Student: The target is a bacterial addiction module antidote protein of the HigA family, and the binder is a nanobody.

Target sequence: MRRVAHPGVVLRRHLGLAGMNASALARKLNVPPNRVTSILNGKRAITGDTALRLAHFFQTDPEVWLRLQTEYDLYVASKQYSQEIKALPTIGAGEDASRGCTV

Starting design: EVQLVESGGGLVQPGGSLTLSCAASGSIFSGFSFAWYRQAPGKKRELVAGILQGGPINYMDSVKGRFTISRDNAKNSVYLQMNSLRAEDTAVYYCAAFRLGSSYELEYWGQGTLVTVSS

Predicted starting complex, target first:
């Protein structure tokens, strides 16, 4: 499985391309600077409120930011729990005894 | 899909000049931001210059006034003009394309081209 970066890595990339720092973005988003720095350092998740503000600023759908967060969360969970999860049952697995229910 | 191919690297003396080129494939070139990154042996990859899809340009401080990034949408190409080269500019230079689009981010990298600045 390929490594998936925290969405703060993507945000840092696009701020770097724009020559912007965290304080400048926080002013544009009207949020406390520590919200932005925590996301950039991988210490804070992007949530709905932040996704909407970033989407407005970058002129994207909010889904881009939430998708990045979702991919990161799944990557982290997979690295930690993959073996345990693979051992769990799946819907419809095993003997097809329910096929005998003909009324 | 976008493929990026860099060219123009080589050996140059301090104070010399080189032009790096990055040819991008595909019809989606205008929707992307482009950047040049570099990585010296044992160092982290660092942003050198970026050009956003809308035209704004940014340079790292150490290359300001010496390097110029440009794009030619008709040729699907991005350039880095490097002047007044110094030994510390020695690195593999990578072209990258990014699109922070409506629904997802796209990210493409070239293979890199070596620039060696030595006396």
């Amino acid at each position: 499985m390929r490594r998936v970066a925290h969405p703060g890595v993507v945000l840092r990339r696009h701020l770097g391309l724009a020559g912007m720092n965290a304080s400048a973005l926080a002013r544009k988003l009207n949020v406390p600077p520590n919200r932005v720095t925590s996301i950039l350092n991988g210490k804070r998740a992007i949530t709905g409120d932040t996704a909407l503000r970033l989407a407005h600023f970058f002129q994207t759908d909010p889904e881009v930011w939430l998708r990045l967060q979702t991919e990161y969360d799944l990557y982290v969970a997979s690295k930690q729990y993959s073996q345990e999860i693979k051992a769990l049952p799946t819907i419809g697995a095993g003997e097809d005894a329910s096929r005998g229910c003909t009324v | 899909e976008v493929q990026l191919v860099e060219s123009g690297g080589g050996l140059v003396q301090p104070g010399g000049s080189l032009t790096l080129s990055c040819a991008a494939s595909g019809s989606i070139f205008s929707g992307f931001s482009f950047a040049w990154y570099r990585q010296a042996p044992g160092k982290k990859r660092e942003l050198v210059a970026g050009i956003l899809q809308g035209g704004p340009i940014n340079y790292m401080d150490s290359v300001k006034g010496r390097f110029t990034i440009s794009r030619d949408n008709a040729k699907n190409s991005v350039y880095l003009q490097m002047n007044s080269l110094r030994a510390e500019d020695t690195a593999v230079y990578y072209c990258a394309a990014f699109r922070l689009g409506s629904s997802y981010e796209l990210e493409y990298w070239g293979q890199g081209t070596l620039v060696t600045v030595s006396s």

How does the starting design sit on the target?

Tutor: The structures and binding changes here all come from computation, not measurement. Numbering runs sequentially along each chain, without an antibody scheme.

The binder covers a largely helical patch. In its CDR3, Phe98 lies against target Arg13 and Leu17, while Leu100 nestles among target His14, Phe58, Thr60, Val64 and Trp65. Binder Glu105 and Glu107 form salt bridges with target Arg13, Ser102 shares a backbone hydrogen bond with target Asp61, and Tyr104 rests on target Arg67. Framework Leu47 and CDR2 Leu52 and Asn58 cover the target from Gly16 to Gly19.

Student: What does the first step, Gly54Asn/Ser103Lys, do?

Tutor: It is predicted to strengthen binding, and both mutations enter the best design so far. In CDR3, Ser103 only grazes the target, whereas Lys103 makes a backbone hydrogen bond to target Arg67, although Leu100 loses target Val64. Position 54 in CDR2 has no lasting contact before or after. The new bond may help, but neither mutation is tested alone.

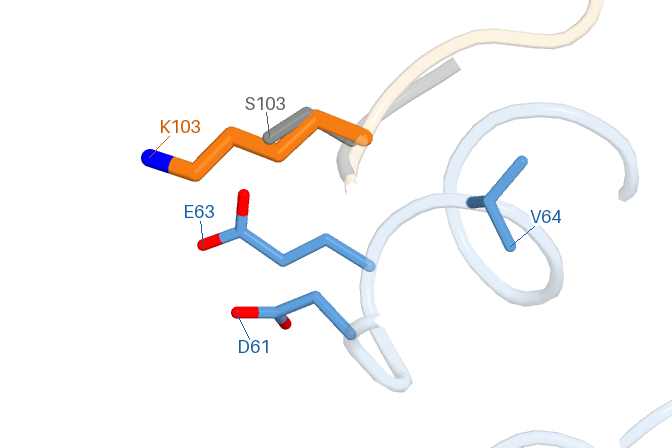
Ser103Lys, with the old side chain gray, the new one orange, and target Asp61, Glu63 and Val64 blue. Dashes in these pictures mark polar contacts in a single prediction; the description keeps to bonds found in a majority of the models.

Student: Building on that, what about Leu100Asn/Ser102Tyr?

Tutor: Binding is predicted to weaken greatly. Asn100 hydrogen-bonds to target His14 but gives up leucine's contacts with target Phe58 and Trp65, and Tyr102 loses the backbone bond to target Asp61. A small amide probably suits that aromatic surface poorly, though either mutation could contribute.

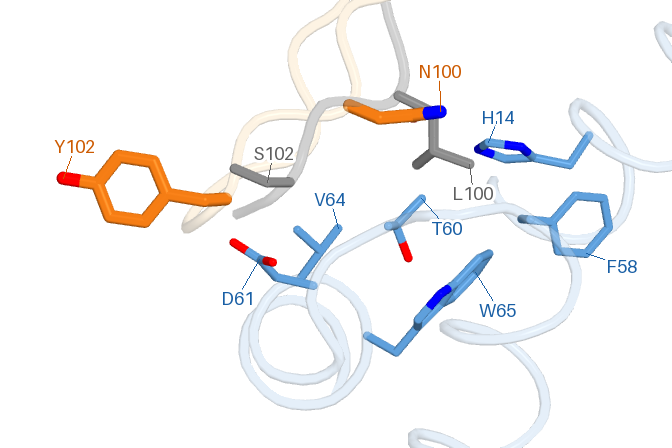
Leu100Asn/Ser102Tyr beside target His14, Phe58, Asp61 and Trp65.

Student: And Phe98Glu?

Tutor: This is predicted to weaken binding sharply. Glu98 still lies against target Arg13 and Leu17, adding a salt bridge to that arginine and a hydrogen bond to target His14. But the binder shifts, losing contacts with target Gly16 and Phe58. The new polar bonds apparently cannot replace an aromatic ring.

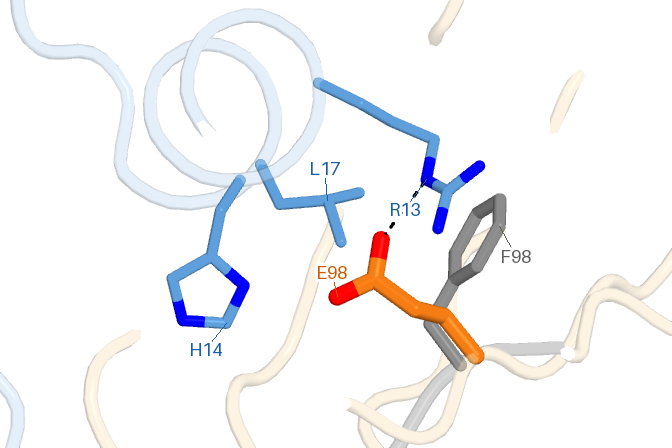
Phe98Glu with target Arg13, His14 and Leu17.

Student: How does Leu100Tyr/Glu105Phe fare?

Tutor: The pair is predicted to weaken binding a great deal. Tyr100 gains a hydrogen bond to target His14 but leaves target Thr60 and Trp65. Phe105 spreads over target Val10, Thr60, Val64, Trp65 and Leu68, sacrificing glutamate's bonds to target Arg13 and His14. Broader nonpolar contact seems not to repay those losses.

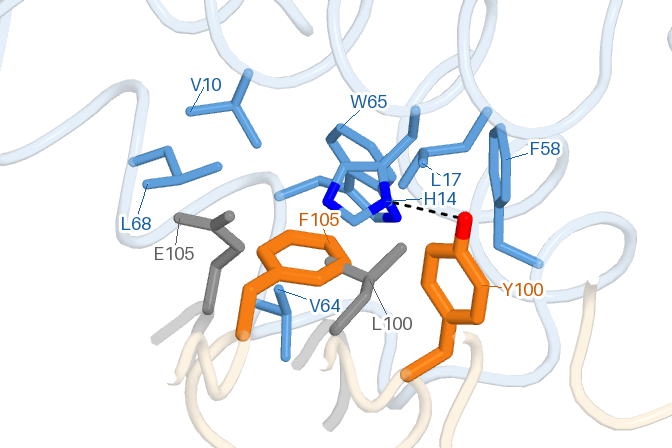
Leu100Tyr/Glu105Phe among target Val10, His14, Phe58, Val64, Trp65 and Leu68.

Student: What happens with Glu107Asp?

Tutor: Predicted binding weakens greatly. Asp107 keeps the salt bridge with target Arg13, but the binder moves: Leu47 leaves target Gly16, and Tyr104 trades target Arg67 for target Arg2 and Val4. Aspartate is one carbon shorter, so holding the bridge may pull the binder out of place.

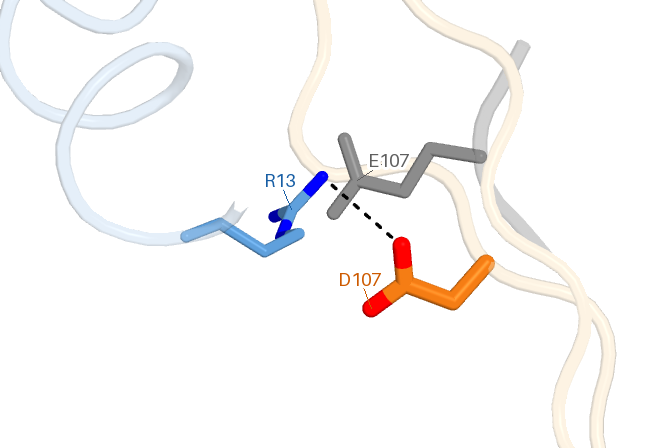
Glu107Asp next to target Arg13.

Student: What about Phe98Gln?

Tutor: It is predicted to weaken binding substantially. Gln98 touches target Arg13 and Leu17 just as phenylalanine does, so the contacts alone do not explain it. A flat nonpolar ring plausibly covers those side chains better than a flexible amide.

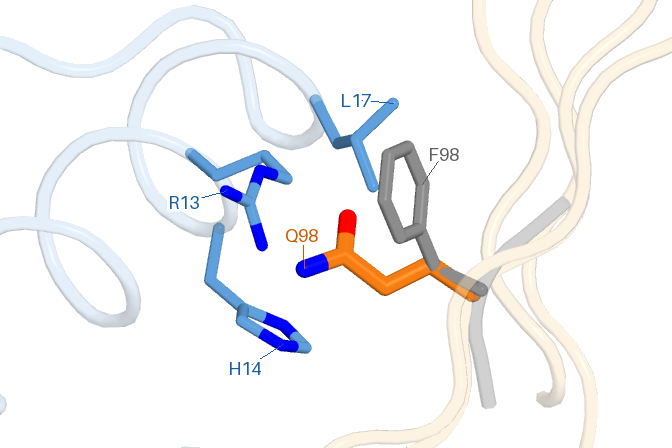
Phe98Gln with target Arg13, His14 and Leu17.

Student: And the step Gly101Tyr/Glu107Asp?

Tutor: A large weakening is predicted. In CDR3, Gly101 only skims target Thr60 and Val64; Tyr101 presses on both and hydrogen-bonds to target His14. Asp107 keeps its salt bridge, but the binder shifts and Leu100 loses target Phe58 and Thr60. Since Glu107Asp is costly alone, the tyrosine's share is unclear.

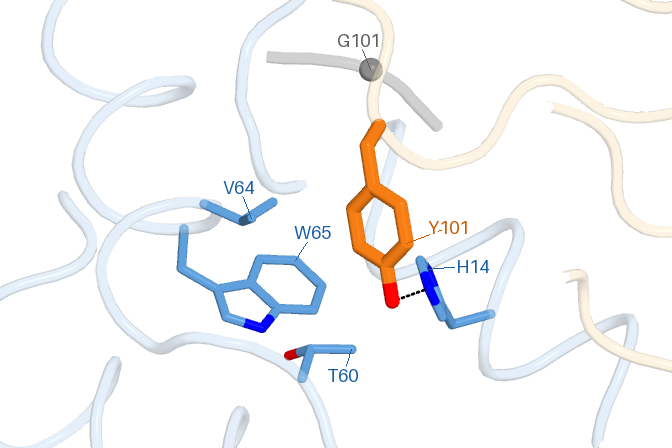
Gly101Tyr near target His14, Thr60, Val64 and Trp65, with the old binder laid onto the new pose.

Student: What does Leu100Met do?

Tutor: It is predicted to weaken binding. Met100 retains target His14 and Trp65 but loses target Phe58 and Thr60 as the binder repositions. Both side chains are hydrophobic, which suggests that leucine's branched shape matters too.

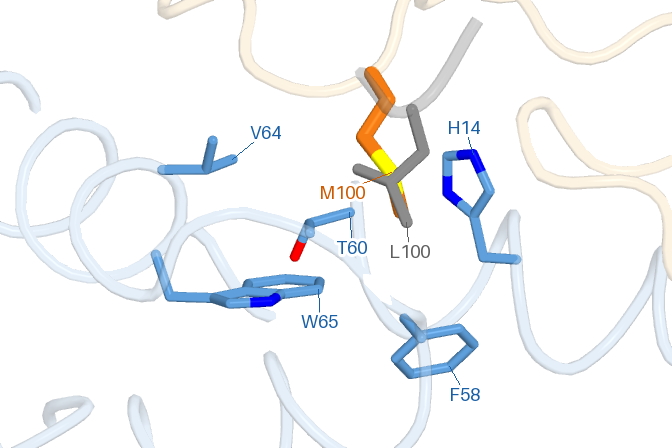
Leu100Met among target His14, Phe58, Thr60 and Trp65.

Student: How about Phe34Met, in CDR1?

Tutor: Predicted binding is essentially unchanged, and the mutation is not kept. Phe34 merely brushes target Leu17, and Met34 makes no consistent contact, so there seems little to gain or lose.

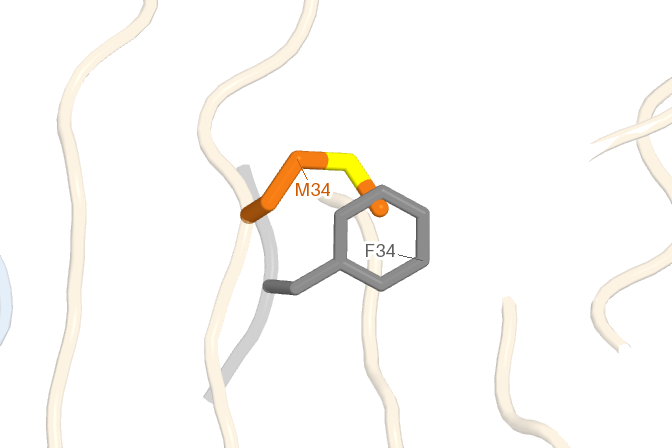
Phe34Met, with no target residue near enough to draw.

Student: What comes of Phe98Tyr/Tyr104Ala?

Tutor: Binding is predicted to stay about the same, so the best design so far stands. Tyr98 preserves the ring's contacts with target Arg13 and Leu17. Ala104 gives up target Arg67, as does the backbone of Lys103, while Glu105 gains packing against target Arg13. In this pose, the ring at 104 appears dispensable.

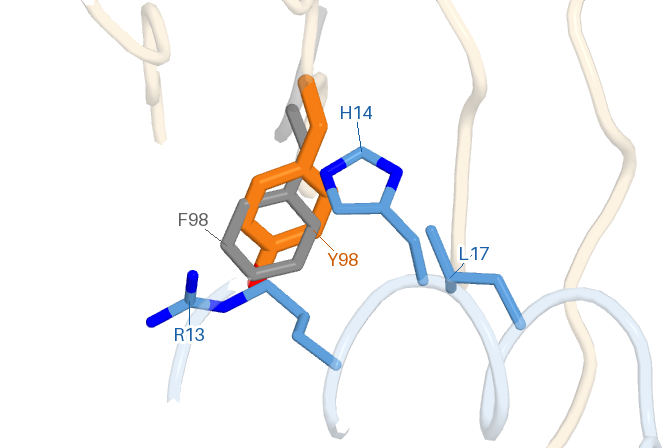
Phe98Tyr with target Arg13, His14 and Leu17.

Student: And Ser33Trp?

Tutor: That mutation is predicted to weaken binding severely. Ser33 in CDR1 lightly touches target Leu17. With tryptophan, the binder cannot be placed reliably, so crowding by the bulky ring is only a guess.

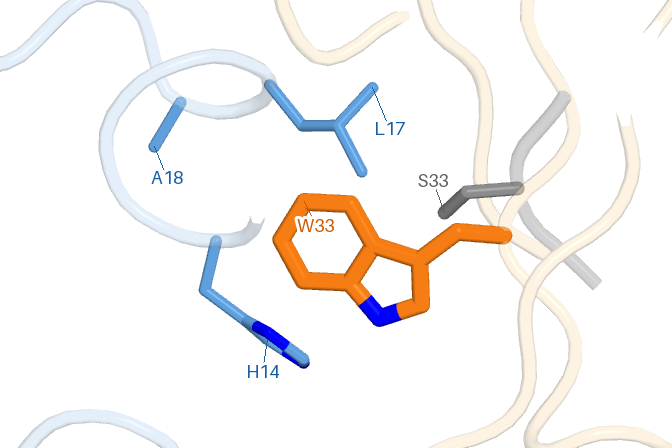
Ser33Trp near target His14, Leu17 and Ala18.

Student: What about Ser102Leu?

Tutor: No appreciable change in binding is predicted, and serine stays. Leu102 loses the backbone bond to target Asp61 and only grazes that residue and target Val64. The bond thus seems inessential, hinting that its loss was not the main trouble with Leu100Asn/Ser102Tyr.

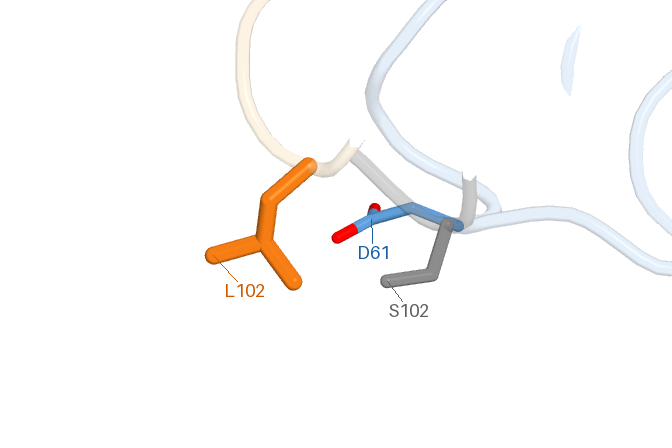
Ser102Leu beside target Asp61, with the old binder laid onto the new pose.

Student: How does Gly101Pro turn out?

Tutor: It is predicted to weaken binding. Pro101 reaches target Leu68, unlike glycine, and the shifted binder gains a salt bridge from Glu105 to target Arg2. However, packing on target Gly16 and Phe58 disappears, along with the hydrogen bond to target Arg67. Proline's rigid backbone may constrain the loop unfavorably.

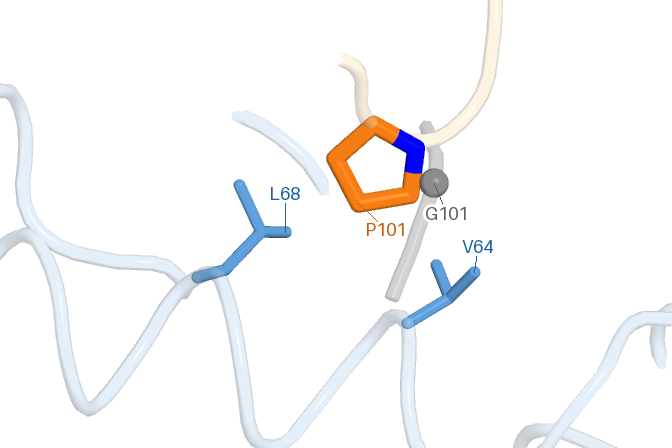
Gly101Pro near target Val64 and Leu68, with the old binder laid onto the new pose.

Student: And Phe98Trp?

Tutor: Binding is predicted to weaken. Trp98 keeps target Arg13 and Leu17 and also reaches target His14, so no lost contact explains the result. The larger ring may simply fit less comfortably.

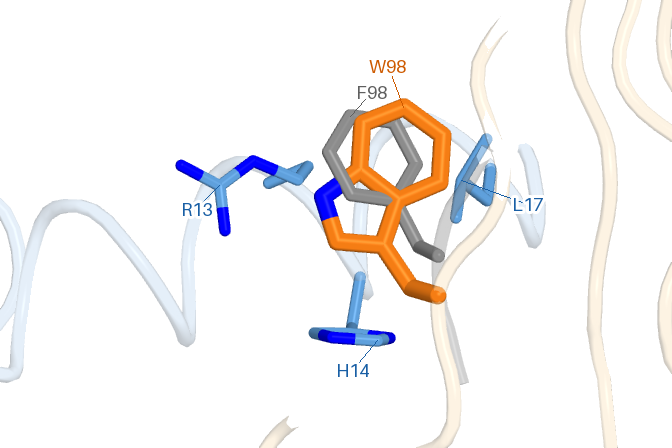
Phe98Trp with target Arg13, His14 and Leu17.

Student: What does Leu100His/Tyr104Phe do?

Tutor: Together they are predicted to weaken binding greatly. His100 holds only target His14, losing target Phe58, Thr60 and Trp65, while Phe104 still rests on target Arg67. The more polar residue at 100 is the likelier cause, though this step does not isolate it.

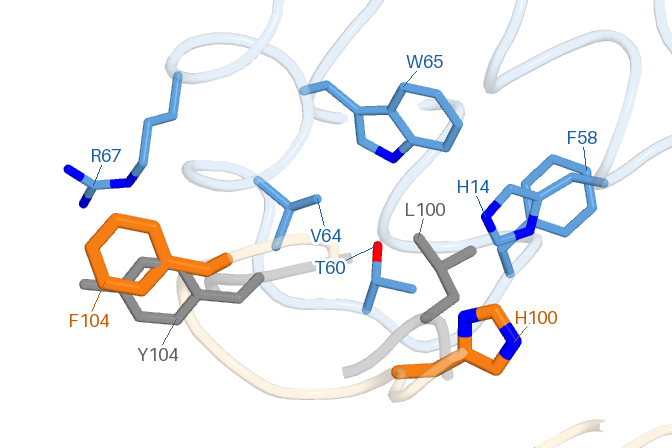
Leu100His/Tyr104Phe with target His14, Phe58, Thr60, Trp65 and Arg67.

Student: What about Lys103Gly?

Tutor: This is predicted to strengthen binding, and it joins the best design so far. Position 103 exchanges its backbone bond to target Arg67 for backbone bonds to target Ala5 and Glu71. The binder resettles, forming hydrogen bonds from Ser33 to target His14, framework Tyr37 to target Arg13, and CDR2 Gln53 to the backbone of target Phe58. Some packing on target Gly16, Gly19 and Phe58 is lost. Glycine's small size and flexibility may let the loop lie differently, bringing other parts of the binder into reach.

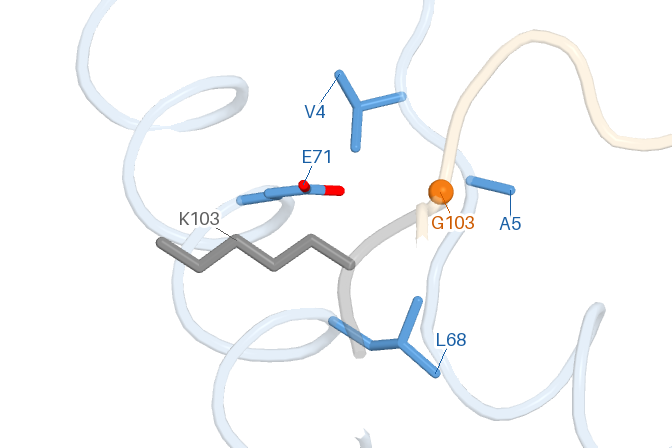
Lys103Gly near target Val4, Ala5, Leu68 and Glu71, with the old binder laid onto the new pose.

Student: From there, what does Pro56Met do?

Tutor: Binding is predicted to strengthen, so the mutation is carried forward. Pro56 in CDR2 has no stable contact, whereas Met56 lies against target Ala18. Nearby, binder Asn54 switches its hydrogen bond from the backbone of target Phe58 to target Gln59. The longer nonpolar side chain probably helps by covering alanine's methyl group.

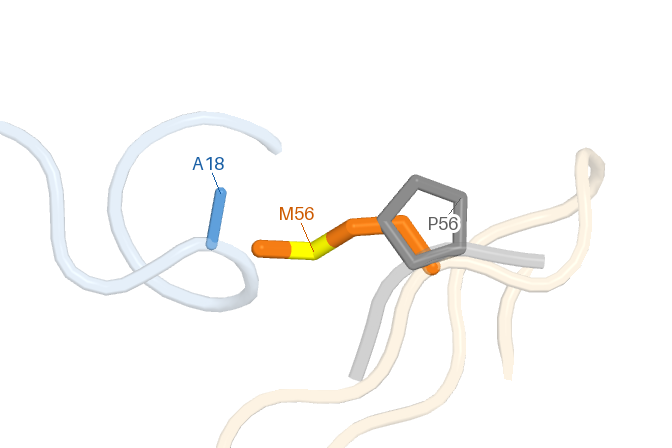
Pro56Met beside target Ala18.

Student: How does Phe98Tyr/Tyr104Ala fare on this design?

Tutor: Here it is predicted to weaken binding greatly, and it is dropped. Tyr98 retains target Arg13 and Leu17, but Tyr104 now lies against target Arg2 and Glu71, and alanine loses both. The binder shifts, breaking the hydrogen bonds made by its Ser33 and Tyr37. A previously neutral pair becomes costly, possibly because Tyr104 has a new role.

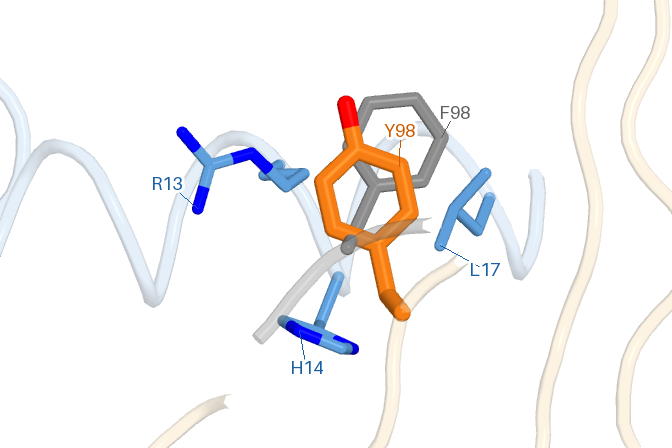
Phe98Tyr alongside target Arg13, His14 and Leu17.

Student: Which design is best overall?

Tutor: The one carrying Gly54Asn/Pro56Met/Ser103Gly relative to the start. It is predicted to bind far more strongly than the starting design, and its interface is modelled with confidence.

Final design: EVQLVESGGGLVQPGGSLTLSCAASGSIFSGFSFAWYRQAPGKKRELVAGILQNGMINYMDSVKGRFTISRDNAKNSVYLQMNSLRAEDTAVYYCAAFRLGSGYELEYWGQGTLVTVSS

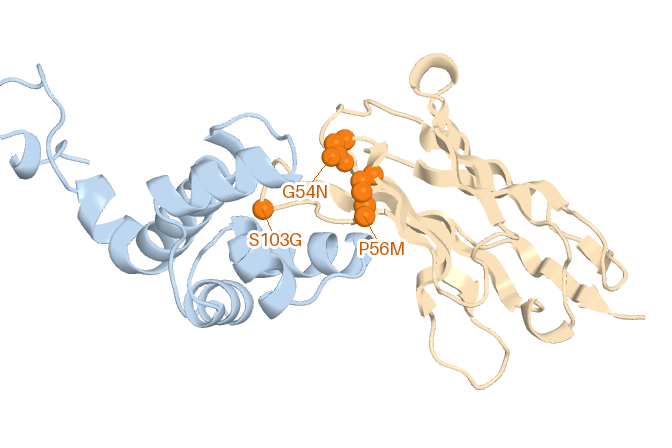
The whole final complex, with the target pale blue, the binder pale orange, and side chains that differ from the start as orange spheres.

Student: So what does this target want from a binder?

Tutor: The predictions favor a closely fitted hydrophobic center: Phe98 against target Arg13 and Leu17, and branched Leu100 against target His14, Thr60 and Trp65. Around it they favor acidic side chains with enough reach, with Glu107 pairing with target Arg13 and Glu105, in the final pose, with target Arg2.

They also favor glycine at 103, whose backbone meets target Ala5 and Glu71, and nonpolar Met56 over target Ala18. In that arrangement, Tyr104 looks worth keeping, as do the hydrogen-bonding Ser33, Tyr37, Gln53 and Asn54 of the binder.

They argue against polar nonaromatic residues or tryptophan at 98, replacing Leu100, shortening Glu107, proline at 101 and tryptophan at 33. Extra contacts do not guarantee stronger predicted binding, and mutations tolerated in one pose need checking again once the binder moves.